Redesigning a nanobody against the protein component of ribonuclease P

Target, the ribonuclease P protein component from a Bacteroidales bacterium (possibly one domain of it): MDFGFPKHEKVCFKKDIDALLESGDVVFRYPLRVLYRNNTGSECHRALFTVPKKSFKRAVVRNLLKRRMREAYRHLKHLLGGEPFCDLMFIYVAKEIKDYGSIFSKMGEILVKIAGSGTKGNDLPAADAAEVL
Binder, the starting nanobody: QVQLQESGGGLVQPGGSLRLSCAASGLTSSTYTMSWYRQAPGKERELVATTLTGRSSTQYADSVKGRFTISRDNAKNTVSLQMNSLKPEDTAVYYCNLLYFSNGQLYDYWGQGTQVTVSS

Predicted structure:
């Protein structure tokens, strides 16, 4: 199973970020908020990780939280399956620094929910909640 | 700098109704998301309803579908939440949220919250 997060799996163009804000669906599992759009025309799922500067003024802390979210995503992104491919913006919303285990658990819940919404009951296997832990 | 002003909370009996309102001032972006979240004591904050810049895009938590209605006045940058058939489990602090992304920065504003209490 590939746990990499290469450049082509990153959302980086302004118009794609704007599309997420204009028409993205929301999944919220504290401390994470995710905006996502299906059927993007991309050849893979793409992600962006954000931590609001207002919540954490020190860049070291914001980069730590981004790394924790990115690491969890790298290991759990297989839960999204194949098509339809989507764009995802992950937003950290807590005012305190959550540990990796908490972020990992909530990331798993979010990705299972998104996979269920985007597939409309297609042939992808249902996520097993026990695998999140 | 964006400021959010919430109003409309209060005490109501089960089956009753309340209307929450949130007005945004200082907003310079034309593309943004406004949402209502809630947090009961000892519980995690949860999404209640969201509306997008497009007029047809709304999303509700399953627990409030058919009872709550989100509406938006773009001229006043105001979002409202009509809450009908209220239940004790709707008791929470309700927060208005405004979200937009500009110049590589996420702008994520929360209101101070308004208390909704549903009890006999």
């Amino acid at each position: 199973m590939d746990f990499g997060f290469p450049k082509h799996e990153k959302v980086c163009f302004k118009k794609d970020i704007d599309a997420l804000l204009e028409s993205g669906d929301v999944v919220f599992r504290y401390p994470l908020r995710v905006l996502y759009r299906n059927n993007t025309g991309s050849e893979c799922h793409r992600a962006l990780f954000t931590v609001p500067k207002k919540s954490f003024k020190r860049a070291v802390v914001r980069n730590l939280l981004k790394r924790r979210m990115r690491e969890a995503y790298r290991h759990l992104k297989h839960l999204l399956g194949g098509e339809p491919f989507c764009d995802l913006m992950f937003i950290y919303v807590a005012k305190e620094i959550k540990d990796y285990g908490s972020i990992f658990s909530k990331m798993g819940e979010i990705l299972v929910k998104i996979a269920g919404s985007g597939t409309k009951g297609n042939d992808l296997p249902a996520a097993d909640a026990a695998e999140v832990l | 700098q964006v400021q959010l002003q919430e109003s409309g909370g209060g005490l109501v009996q089960p089956g009753g109704s309340l209307r929450l309102s949130c007005a945004a001032s200082g907003l310079t972006s034309s593309t943004y998301t406004m949402s209502w979240y809630r947090q009961a004591p000892g519980k995690e904050r949860e999404l209640v309803a969201t509306t997008l810049t497009g007029r047809s895009s709304t999303q509700y938590a399953d627990s409030v579908k058919g009872r709550f209605t989100i509406s938006r006045d773009n001229a006043k940058n105001t979002v409202s939440l009509q809450m009908n058939s209220l239940k004790p489990e709707d008791t929470a602090v309700y927060y208005c949220n405004l979200l937009y992304f500009s110049n590589g920065q996420l702008y994520d504003y929360w209101g101070q919250g308004t208390q909704v209490t549903v009890s006999s």

Ribonuclease P trims the leader from precursor tRNAs, and this protein is the partner of its catalytic RNA. Every structure and every outcome described here is computed by a prediction model; none has been measured in an assay. Residues are counted sequentially along each chain, not by an antibody numbering scheme.

The site on the target mixes greasy and charged surface. One helix offers I17, D18, L21, E22 and S23, and K53, K54 and K106 also sit in helices. Strands contribute D25, V26, F28, R33, L35, L48, T50, M89 and I91, while V51, P52 and V93 lie in loops. There is therefore a hydrophobic surface to cover, with acidic residues in some places and basic ones in others. The starting nanobody has no reliably predicted placement on this surface, so its own contacts cannot be described.

1. The first design changes F to Y at position 101, in the binder's CDR3 loop. What F101 touches beforehand is unknown, because the starting pose is unreliable. The replacement is computed to make essentially no difference, and the starting nanobody remains the best design so far. The pose with Y101 is no more trustworthy, so the contacts offer no explanation. The two side chains are both aromatic rings and differ only by a hydroxyl group.

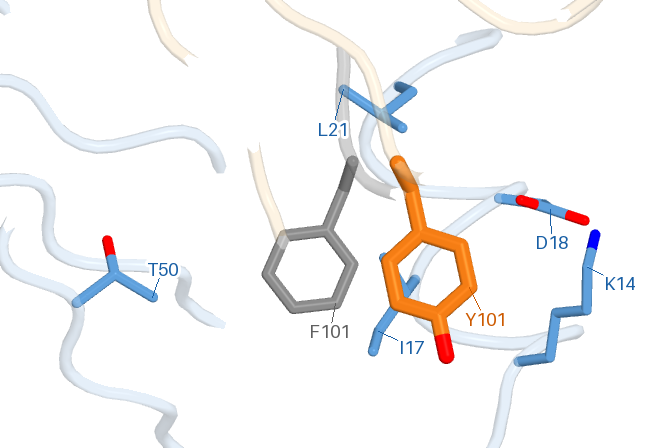
Close-up of F to Y at position 101, with the old side chain in gray, the new one in orange and target residues K14, I17, D18, L21 and T50 in blue. Each close-up shows one of several predicted models, with close polar atoms joined by dashes; the text counts only contacts that most of the models share.

2. Next comes D to Q at position 108, near the end of CDR3. Again the old residue has no dependable contacts to report. This design comes out behind in the prediction, and it is not kept. With no reliable pose before or after, the structure cannot say why. The one certain change is that the binder loses a negative charge, which may matter on a target with several basic residues.

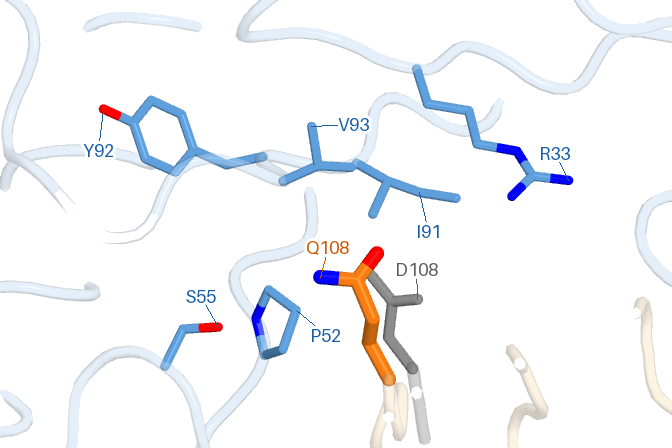
Close-up of D to Q at position 108, with target residues R33, P52, S55, I91, Y92 and V93.

3. This design replaces L with G at position 52, in CDR2. The contacts of L52 are unknown, as for everything in the starting pose. The replacement is predicted to stabilize the complex by a large margin, and G52 is carried forward. A usable pose now appears, in which G52 only grazes the target's L21 and E22. Since glycine has no side chain to contribute, the likely benefit is room: a bulky leucine may have kept the loop from settling against the target's helix.

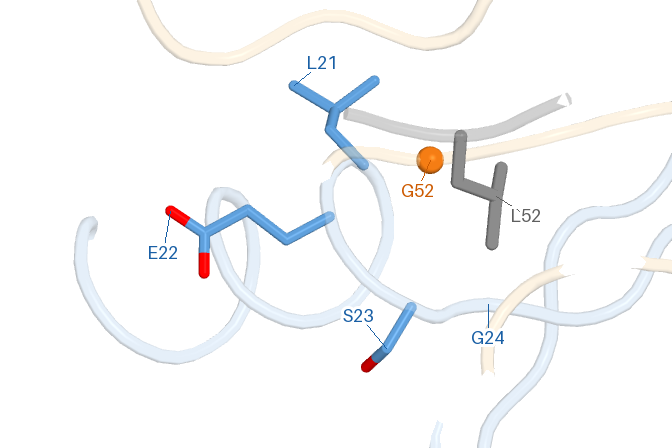
Close-up of L to G at position 52, with target residues L21, E22, S23 and G24.

4. Here L becomes I at position 106, in CDR3. In the best design so far, L106 rests against the target's T50, P52 and I91. The replacement is computed to be favorable, and I106 is carried forward. The new side chain keeps all three neighbors and adds M89. Leucine and isoleucine are equally greasy and equal in size, so the gain probably comes from shape, with isoleucine's branch filling this patch better.

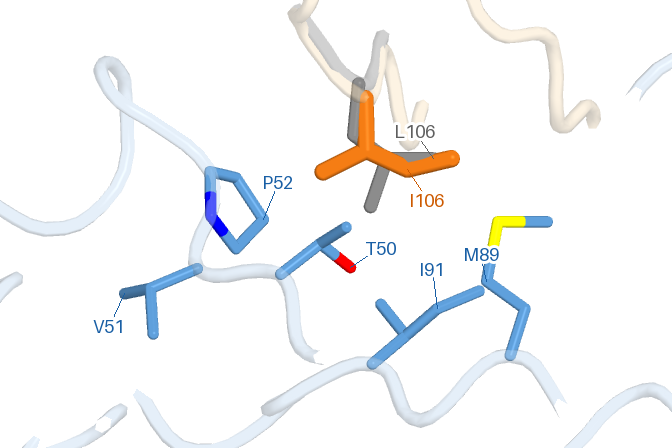
Close-up of L to I at position 106, with target residues T50, V51, P52, M89 and I91.

5. F to Y at position 101 returns, now in a design with a readable pose. F101 lies against I17, L48 and T50 of the target. The outcome is again a tie, and F101 stays. Y101 keeps I17 and L48 but exchanges T50 for M89, while the binder's N97 gains a hydrogen bond to the target's R33. The aromatic ring seems to be what this spot uses, and the added hydroxyl neither helps nor hurts noticeably.

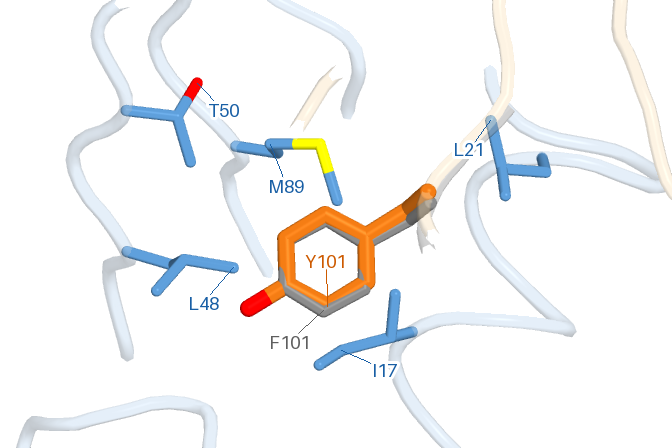
Close-up of F to Y at position 101, with target residues I17, L21, L48, T50 and M89.

6. Position 108 is changed again, this time from D to Y. With a pose in hand, D108 can be seen forming a salt bridge with the target's R33. The replacement is predicted to destabilize the complex severely, and D108 is retained. Y108 leans on R33, P52 and V93 and hydrogen-bonds to the backbone of V93, and both Y37 and N97 of the binder now reach R33. The whole pose shifts, however. More contacts around R33 do not appear to make up for the lost opposite charge.

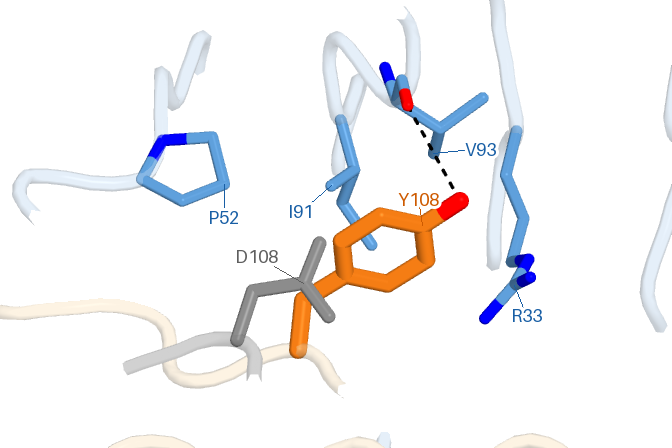
Close-up of D to Y at position 108, with target residues R33, P52, I91 and V93.

7. Four replacements arrive together: Q to P at position 59 in CDR2, and N to Y at 97, Q to E at 105 and I to W at 106 in CDR3. Before the change, Q59 lies against the target's V26 and hydrogen-bonds to its backbone, N97 has slight contact with R33, Q105 covers K53, and I106 sits among T50, P52, M89 and I91. The combination falls far behind in the prediction and is dropped. P59 loses its contacts, Y97 moves onto V93, E105 stays on K53, and W106 spreads over I17, L21, T50 and M89. The binding pose moves, and the binder's T31 and T33 let go of the target's helix. A large tryptophan may not fit where isoleucine did, but the four effects cannot be separated.

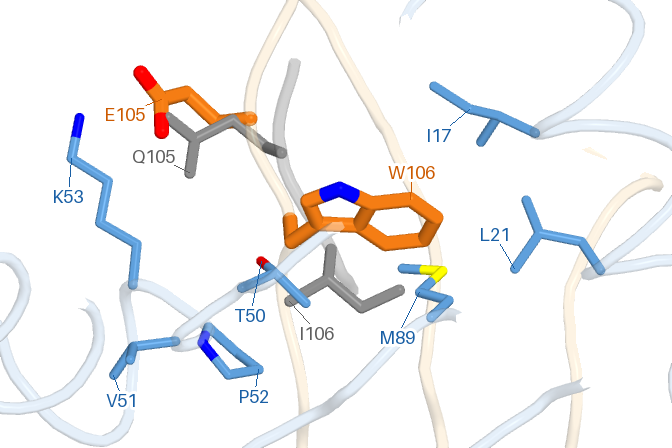
Close-up of I to W at position 106 and Q to E at position 105, with target residues I17, L21, T50, V51, P52, K53 and M89.

8. Position 106 is now tested with I to T. I106 is still in contact with the target's T50, P52, M89 and I91. The prediction puts the two designs level, so I106 stays. T106 holds on to T50 and I91 only, and the binder's Q105 comes away from K53, but F101 picks up M89. That new contact may offset part of what the smaller, more polar threonine gives up.

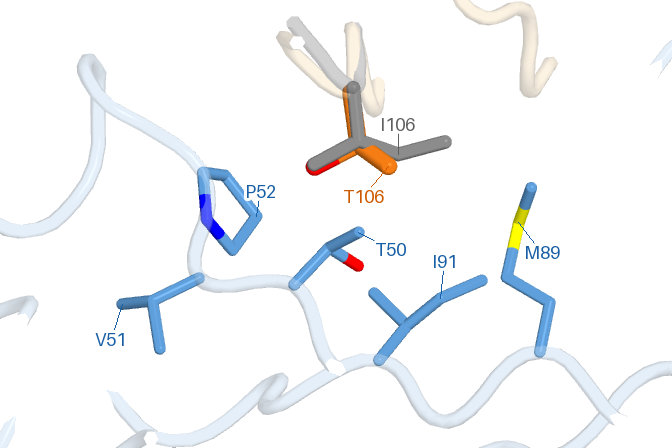
Close-up of I to T at position 106, with target residues T50, V51, P52, M89 and I91.

9. This design combines G to D at position 54 and S to D at 57, both in CDR2, with L to H at 99 and F to I at 101, both in CDR3. G54 skims the target's E22, S57 rests on S23, L99 is buried against L21, L35 and I91, and F101 covers I17, L48 and T50. Together the replacements are computed to be highly unfavorable, and none is kept. The pose is no longer dependable, so no new contacts can be read. One plausible factor is charge, since D54 would place a negative group near the target's negative E22, but no single edit can be blamed.

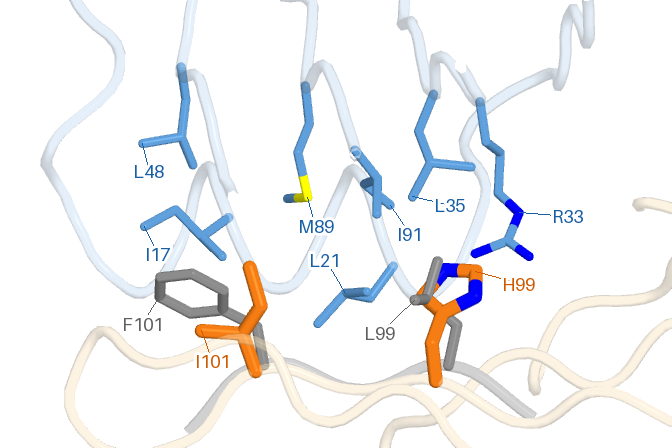
Close-up of F to I at position 101 and L to H at position 99, with target residues I17, L21, R33, L35, L48, M89 and I91.

10. D to M at position 108 offers a greasy side chain in place of the salt bridge to the target's R33. The complex is predicted to be much less stable, and D108 remains. M108 settles on P52 and V93. Elsewhere S35 and N97 of the binder hydrogen-bond to R33 and L47 reaches F28, while L99 leaves L35, F101 leaves L48 and Q105 leaves K53. As with tyrosine, hydrophobic contact seems a poor substitute for a negative charge facing the arginine.

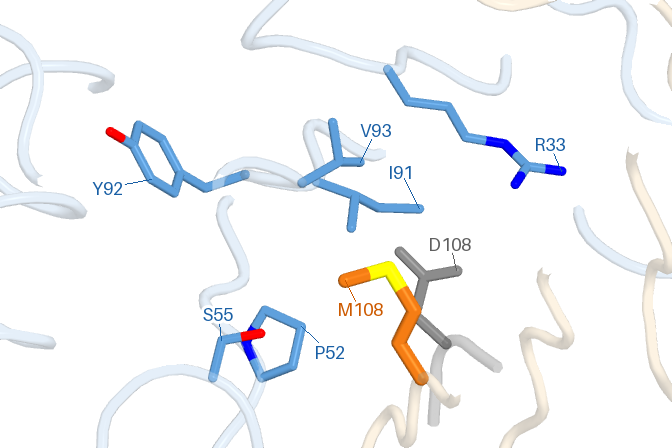
Close-up of D to M at position 108, with target residues R33, P52, S55, I91, Y92 and V93.

11. The next replacement is N to I at position 97, at the start of CDR3, where N97 has only a light brush with the target's R33. Small as that contact is, the design drops far behind in the prediction, and N97 is kept. I97 has the same faint contact with R33. The binder's Y37 and D108 gain contacts with R33 and P52, and L99 loses L35. These changes do not account for so large a loss, though trading a polar side chain for a greasy one beside an arginine may contribute.

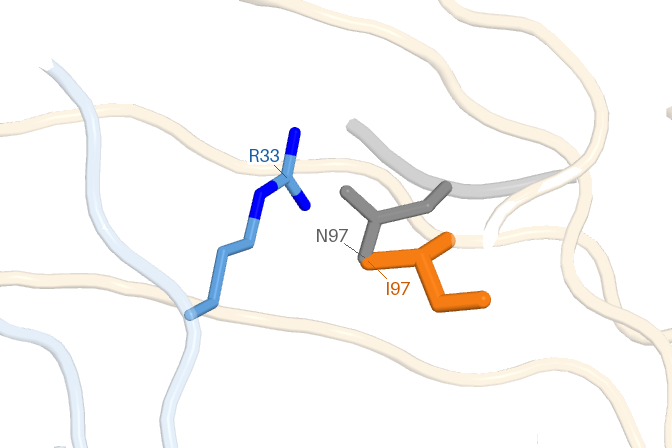
Close-up of N to I at position 97, with target residue R33.

12. Q to P at position 105 alters a CDR3 residue that lies along the target's K53. The replacement comes out behind, and Q105 stays. P105 makes no lasting contact. Around it, the binder's I106 gives up P52 and I91, and F101 swaps L48 for K14, while D108 touches P52 and G54 forms a backbone-to-backbone hydrogen bond with E22. Proline restricts the backbone, which may be what disturbs the neighboring residues.

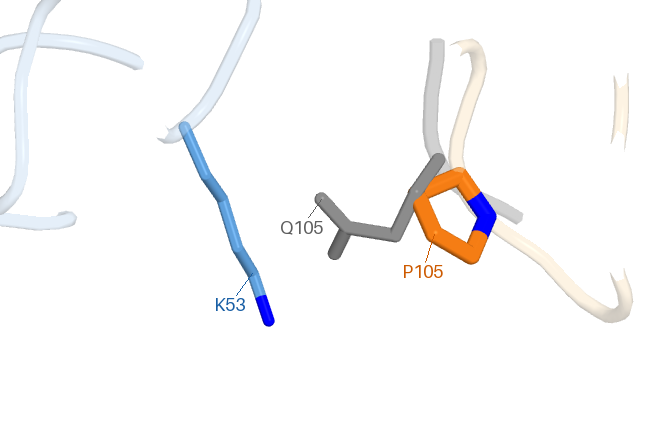
Close-up of Q to P at position 105, with target residue K53.

13. Another combination pairs G to A at position 52 and G to Y at 54 in CDR2 with F to L at 101 and I to L at 106 in CDR3. The two glycines have little more than passing contact with the target's helix, F101 covers I17, L48 and T50, and I106 touches T50, P52, M89 and I91. The set is predicted to weaken the complex greatly and is rejected. A52 and Y54 both rest on E22, but L101 keeps only I17 while adding L21, and L106 is left with I91 alone. The binder's E44 gains a salt bridge with K106, yet the loss remains large. Reduced cover of the greasy center is a likely contributor, and leucine at 106 had already trailed isoleucine on its own.

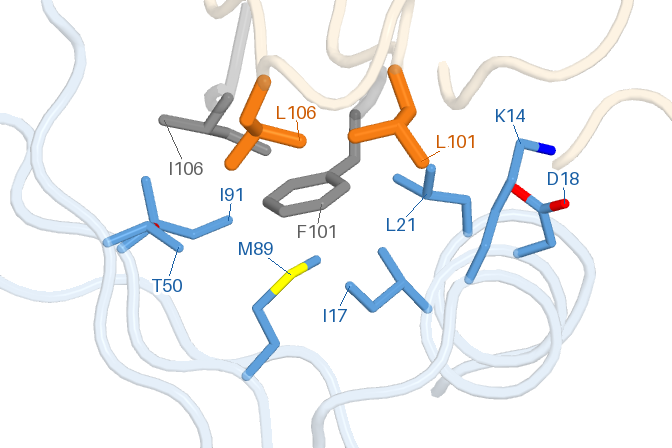
Close-up of I to L at position 106 and F to L at position 101, with target residues K14, I17, D18, L21, T50, M89 and I91.

14. Here G becomes N at position 52 and S at 54, L becomes M at 99, and I becomes L at 106. The old residues are those already met: two glycines near the helix, L99 against the target's L21, L35 and I91, and I106 in its hydrophobic patch. The design is computed to be unfavorable, and the best design so far is unchanged. N52 rests on E22 and hydrogen-bonds to its backbone, S54 still grazes E22, M99 touches R33 and I91, and L106 loses M89. The return to leucine at 106 probably accounts for part of the deficit; the shares of the others are unknown.

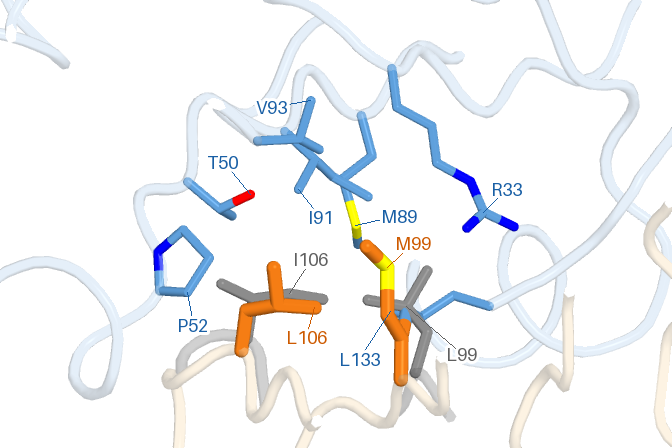
Close-up of I to L at position 106 and L to M at position 99, with target residues R33, T50, P52, M89, I91, V93 and L133.

15. G to A at position 52 is now tried alone. G52 has only marginal contact with the target's L21 and E22. Nothing much changes in the prediction, and G52 stays. A52 sits against E22, N97 of the binder gains a hydrogen bond to R33, and F101 loses L48. A single methyl group is evidently small enough to be accommodated here, at least in the model.

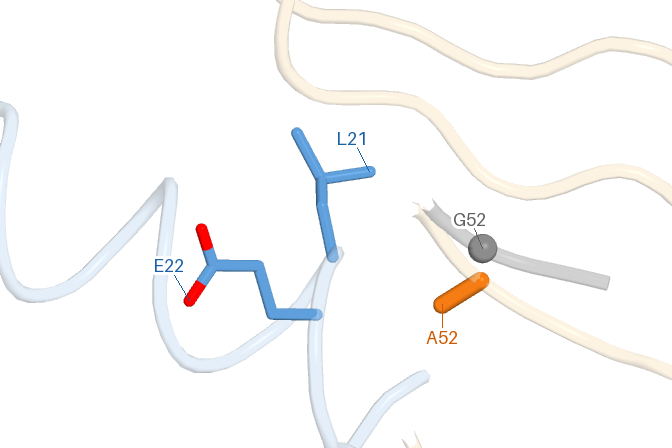
Close-up of G to A at position 52, with target residues L21 and E22.

16. Four replacements come together again: T to V at position 33 in CDR1, T to F at 53 and R to G at 55 in CDR2, and F to Y at 101 in CDR3. T33 hydrogen-bonds to the backbone of the target's L21, T53 just reaches L21 and E22, R55 has no lasting contact, and F101 covers I17, L48 and T50. This design comes out ahead, and all four replacements are carried forward. V33 now rests on L21. F53 covers D18, L21 and E22 and shares a backbone-to-backbone hydrogen bond with L21, while the binder's T31 withdraws from the helix. G55 touches nothing, and Y101 adds M89 to the contacts of F101. The larger aromatic surface at 53 is a plausible source of the gain, but the combination does not prove it.

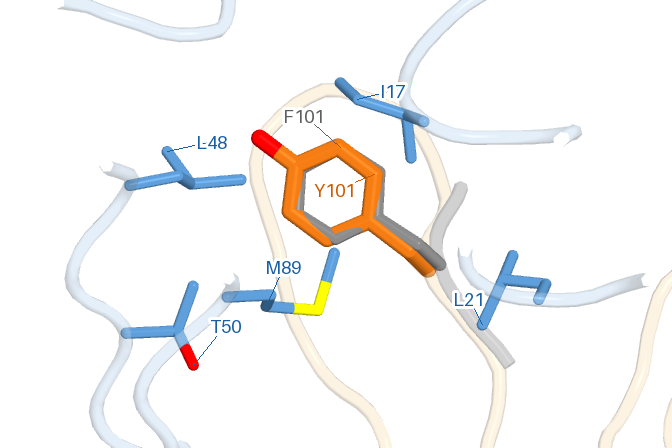
Close-up of F to Y at position 101, with target residues I17, L21, L48, T50 and M89.

17. V to P at position 33 replaces a CDR1 residue that rests on the target's L21. The replacement is predicted to destabilize the complex, and V33 is retained. P33 still touches L21, and Y101 now does too, but F53 loses D18, L21 and its backbone hydrogen bond. Proline's rigid ring may disturb the loop enough to unsettle F53, even though its own contact survives.

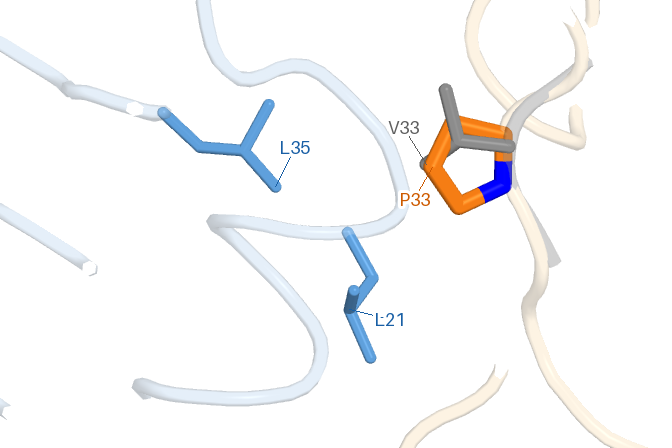
Close-up of V to P at position 33, with target residues L21 and L35.

18. The next design changes F to S at position 53, Q to P at 105, I to V at 106 and D to N at 108. The old residues are well engaged: F53 on the target's helix, Q105 on K53, I106 among T50, V51, P52 and I91, and D108 in its salt bridge with R33. The prediction turns sharply against the combination, and it is discarded. No trustworthy pose remains to show the new contacts. Losing the aromatic ring at 53 and the charge at 108 together is a reasonable suspicion, though the edits cannot be told apart.

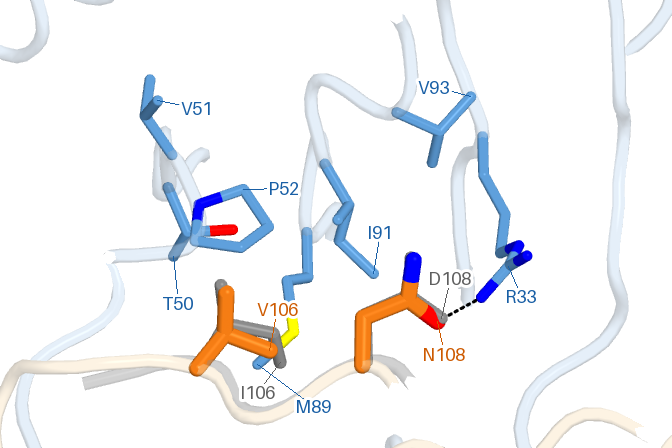
Close-up of I to V at position 106 and D to N at position 108, with target residues R33, T50, V51, P52, M89, I91 and V93.

The overall best is the design from paragraph 16. It differs from the starting nanobody by V33, G52, F53, G55, Y101 and I106, and is predicted to be far better than that start, with moderate confidence in its interface.

Final binder: QVQLQESGGGLVQPGGSLRLSCAASGLTSSTYVMSWYRQAPGKERELVATTGFGGSSTQYADSVKGRFTISRDNAKNTVSLQMNSLKPEDTAVYYCNLLYYSNGQIYDYWGQGTQVTVSS

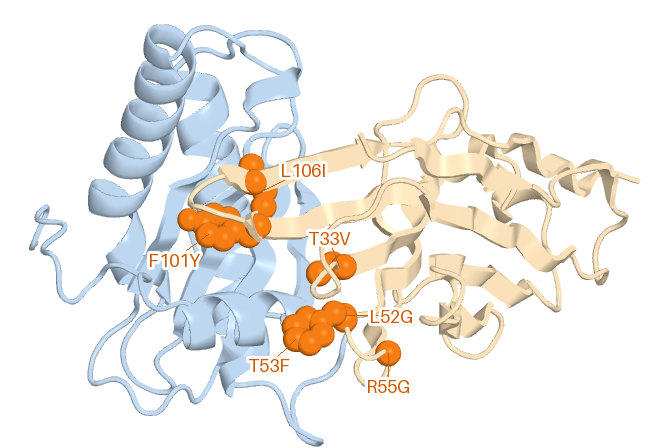
The whole final complex, with the target in pale blue, the binder in pale orange and the side chains that differ from the start as orange spheres.

What does this target want from a binder? The predictions favor a hydrophobic center framed by well-placed polar and charged contacts. At 106, isoleucine suits the patch around T50, P52 and I91. Threonine ties with it, leucine trails it, and tryptophan and valine appear only in combinations that lose. At 101, an aromatic ring is the safe choice: phenylalanine and tyrosine are interchangeable, while leucine and isoleucine appear only in losing combinations.

The clearest charge lesson is at 108. Aspartate faces the target's R33, and glutamine, tyrosine and methionine each do worse there on their own. Asparagine at 97 is also worth keeping over isoleucine, although the contacts do not fully explain why. An extra hydrogen bond from N97 to R33 is no sign of success, since it appears in several designs that fail to improve.

Against the target's helix, position 52 needs something small. Glycine and alanine are equivalent, and leucine is much worse. Phenylalanine at 53 covers the helix well and belongs to the best design, but its separate contribution is untested, as is that of valine over threonine at 33. Proline is best avoided at 33 and 105, where it loses ground by itself. Glutamine at 105, lying along K53, is the better-supported choice.

Q59 on V26 and L99 on L35 and I91 also look useful, but they were changed only alongside other residues, so the case for keeping them is reasonable rather than settled.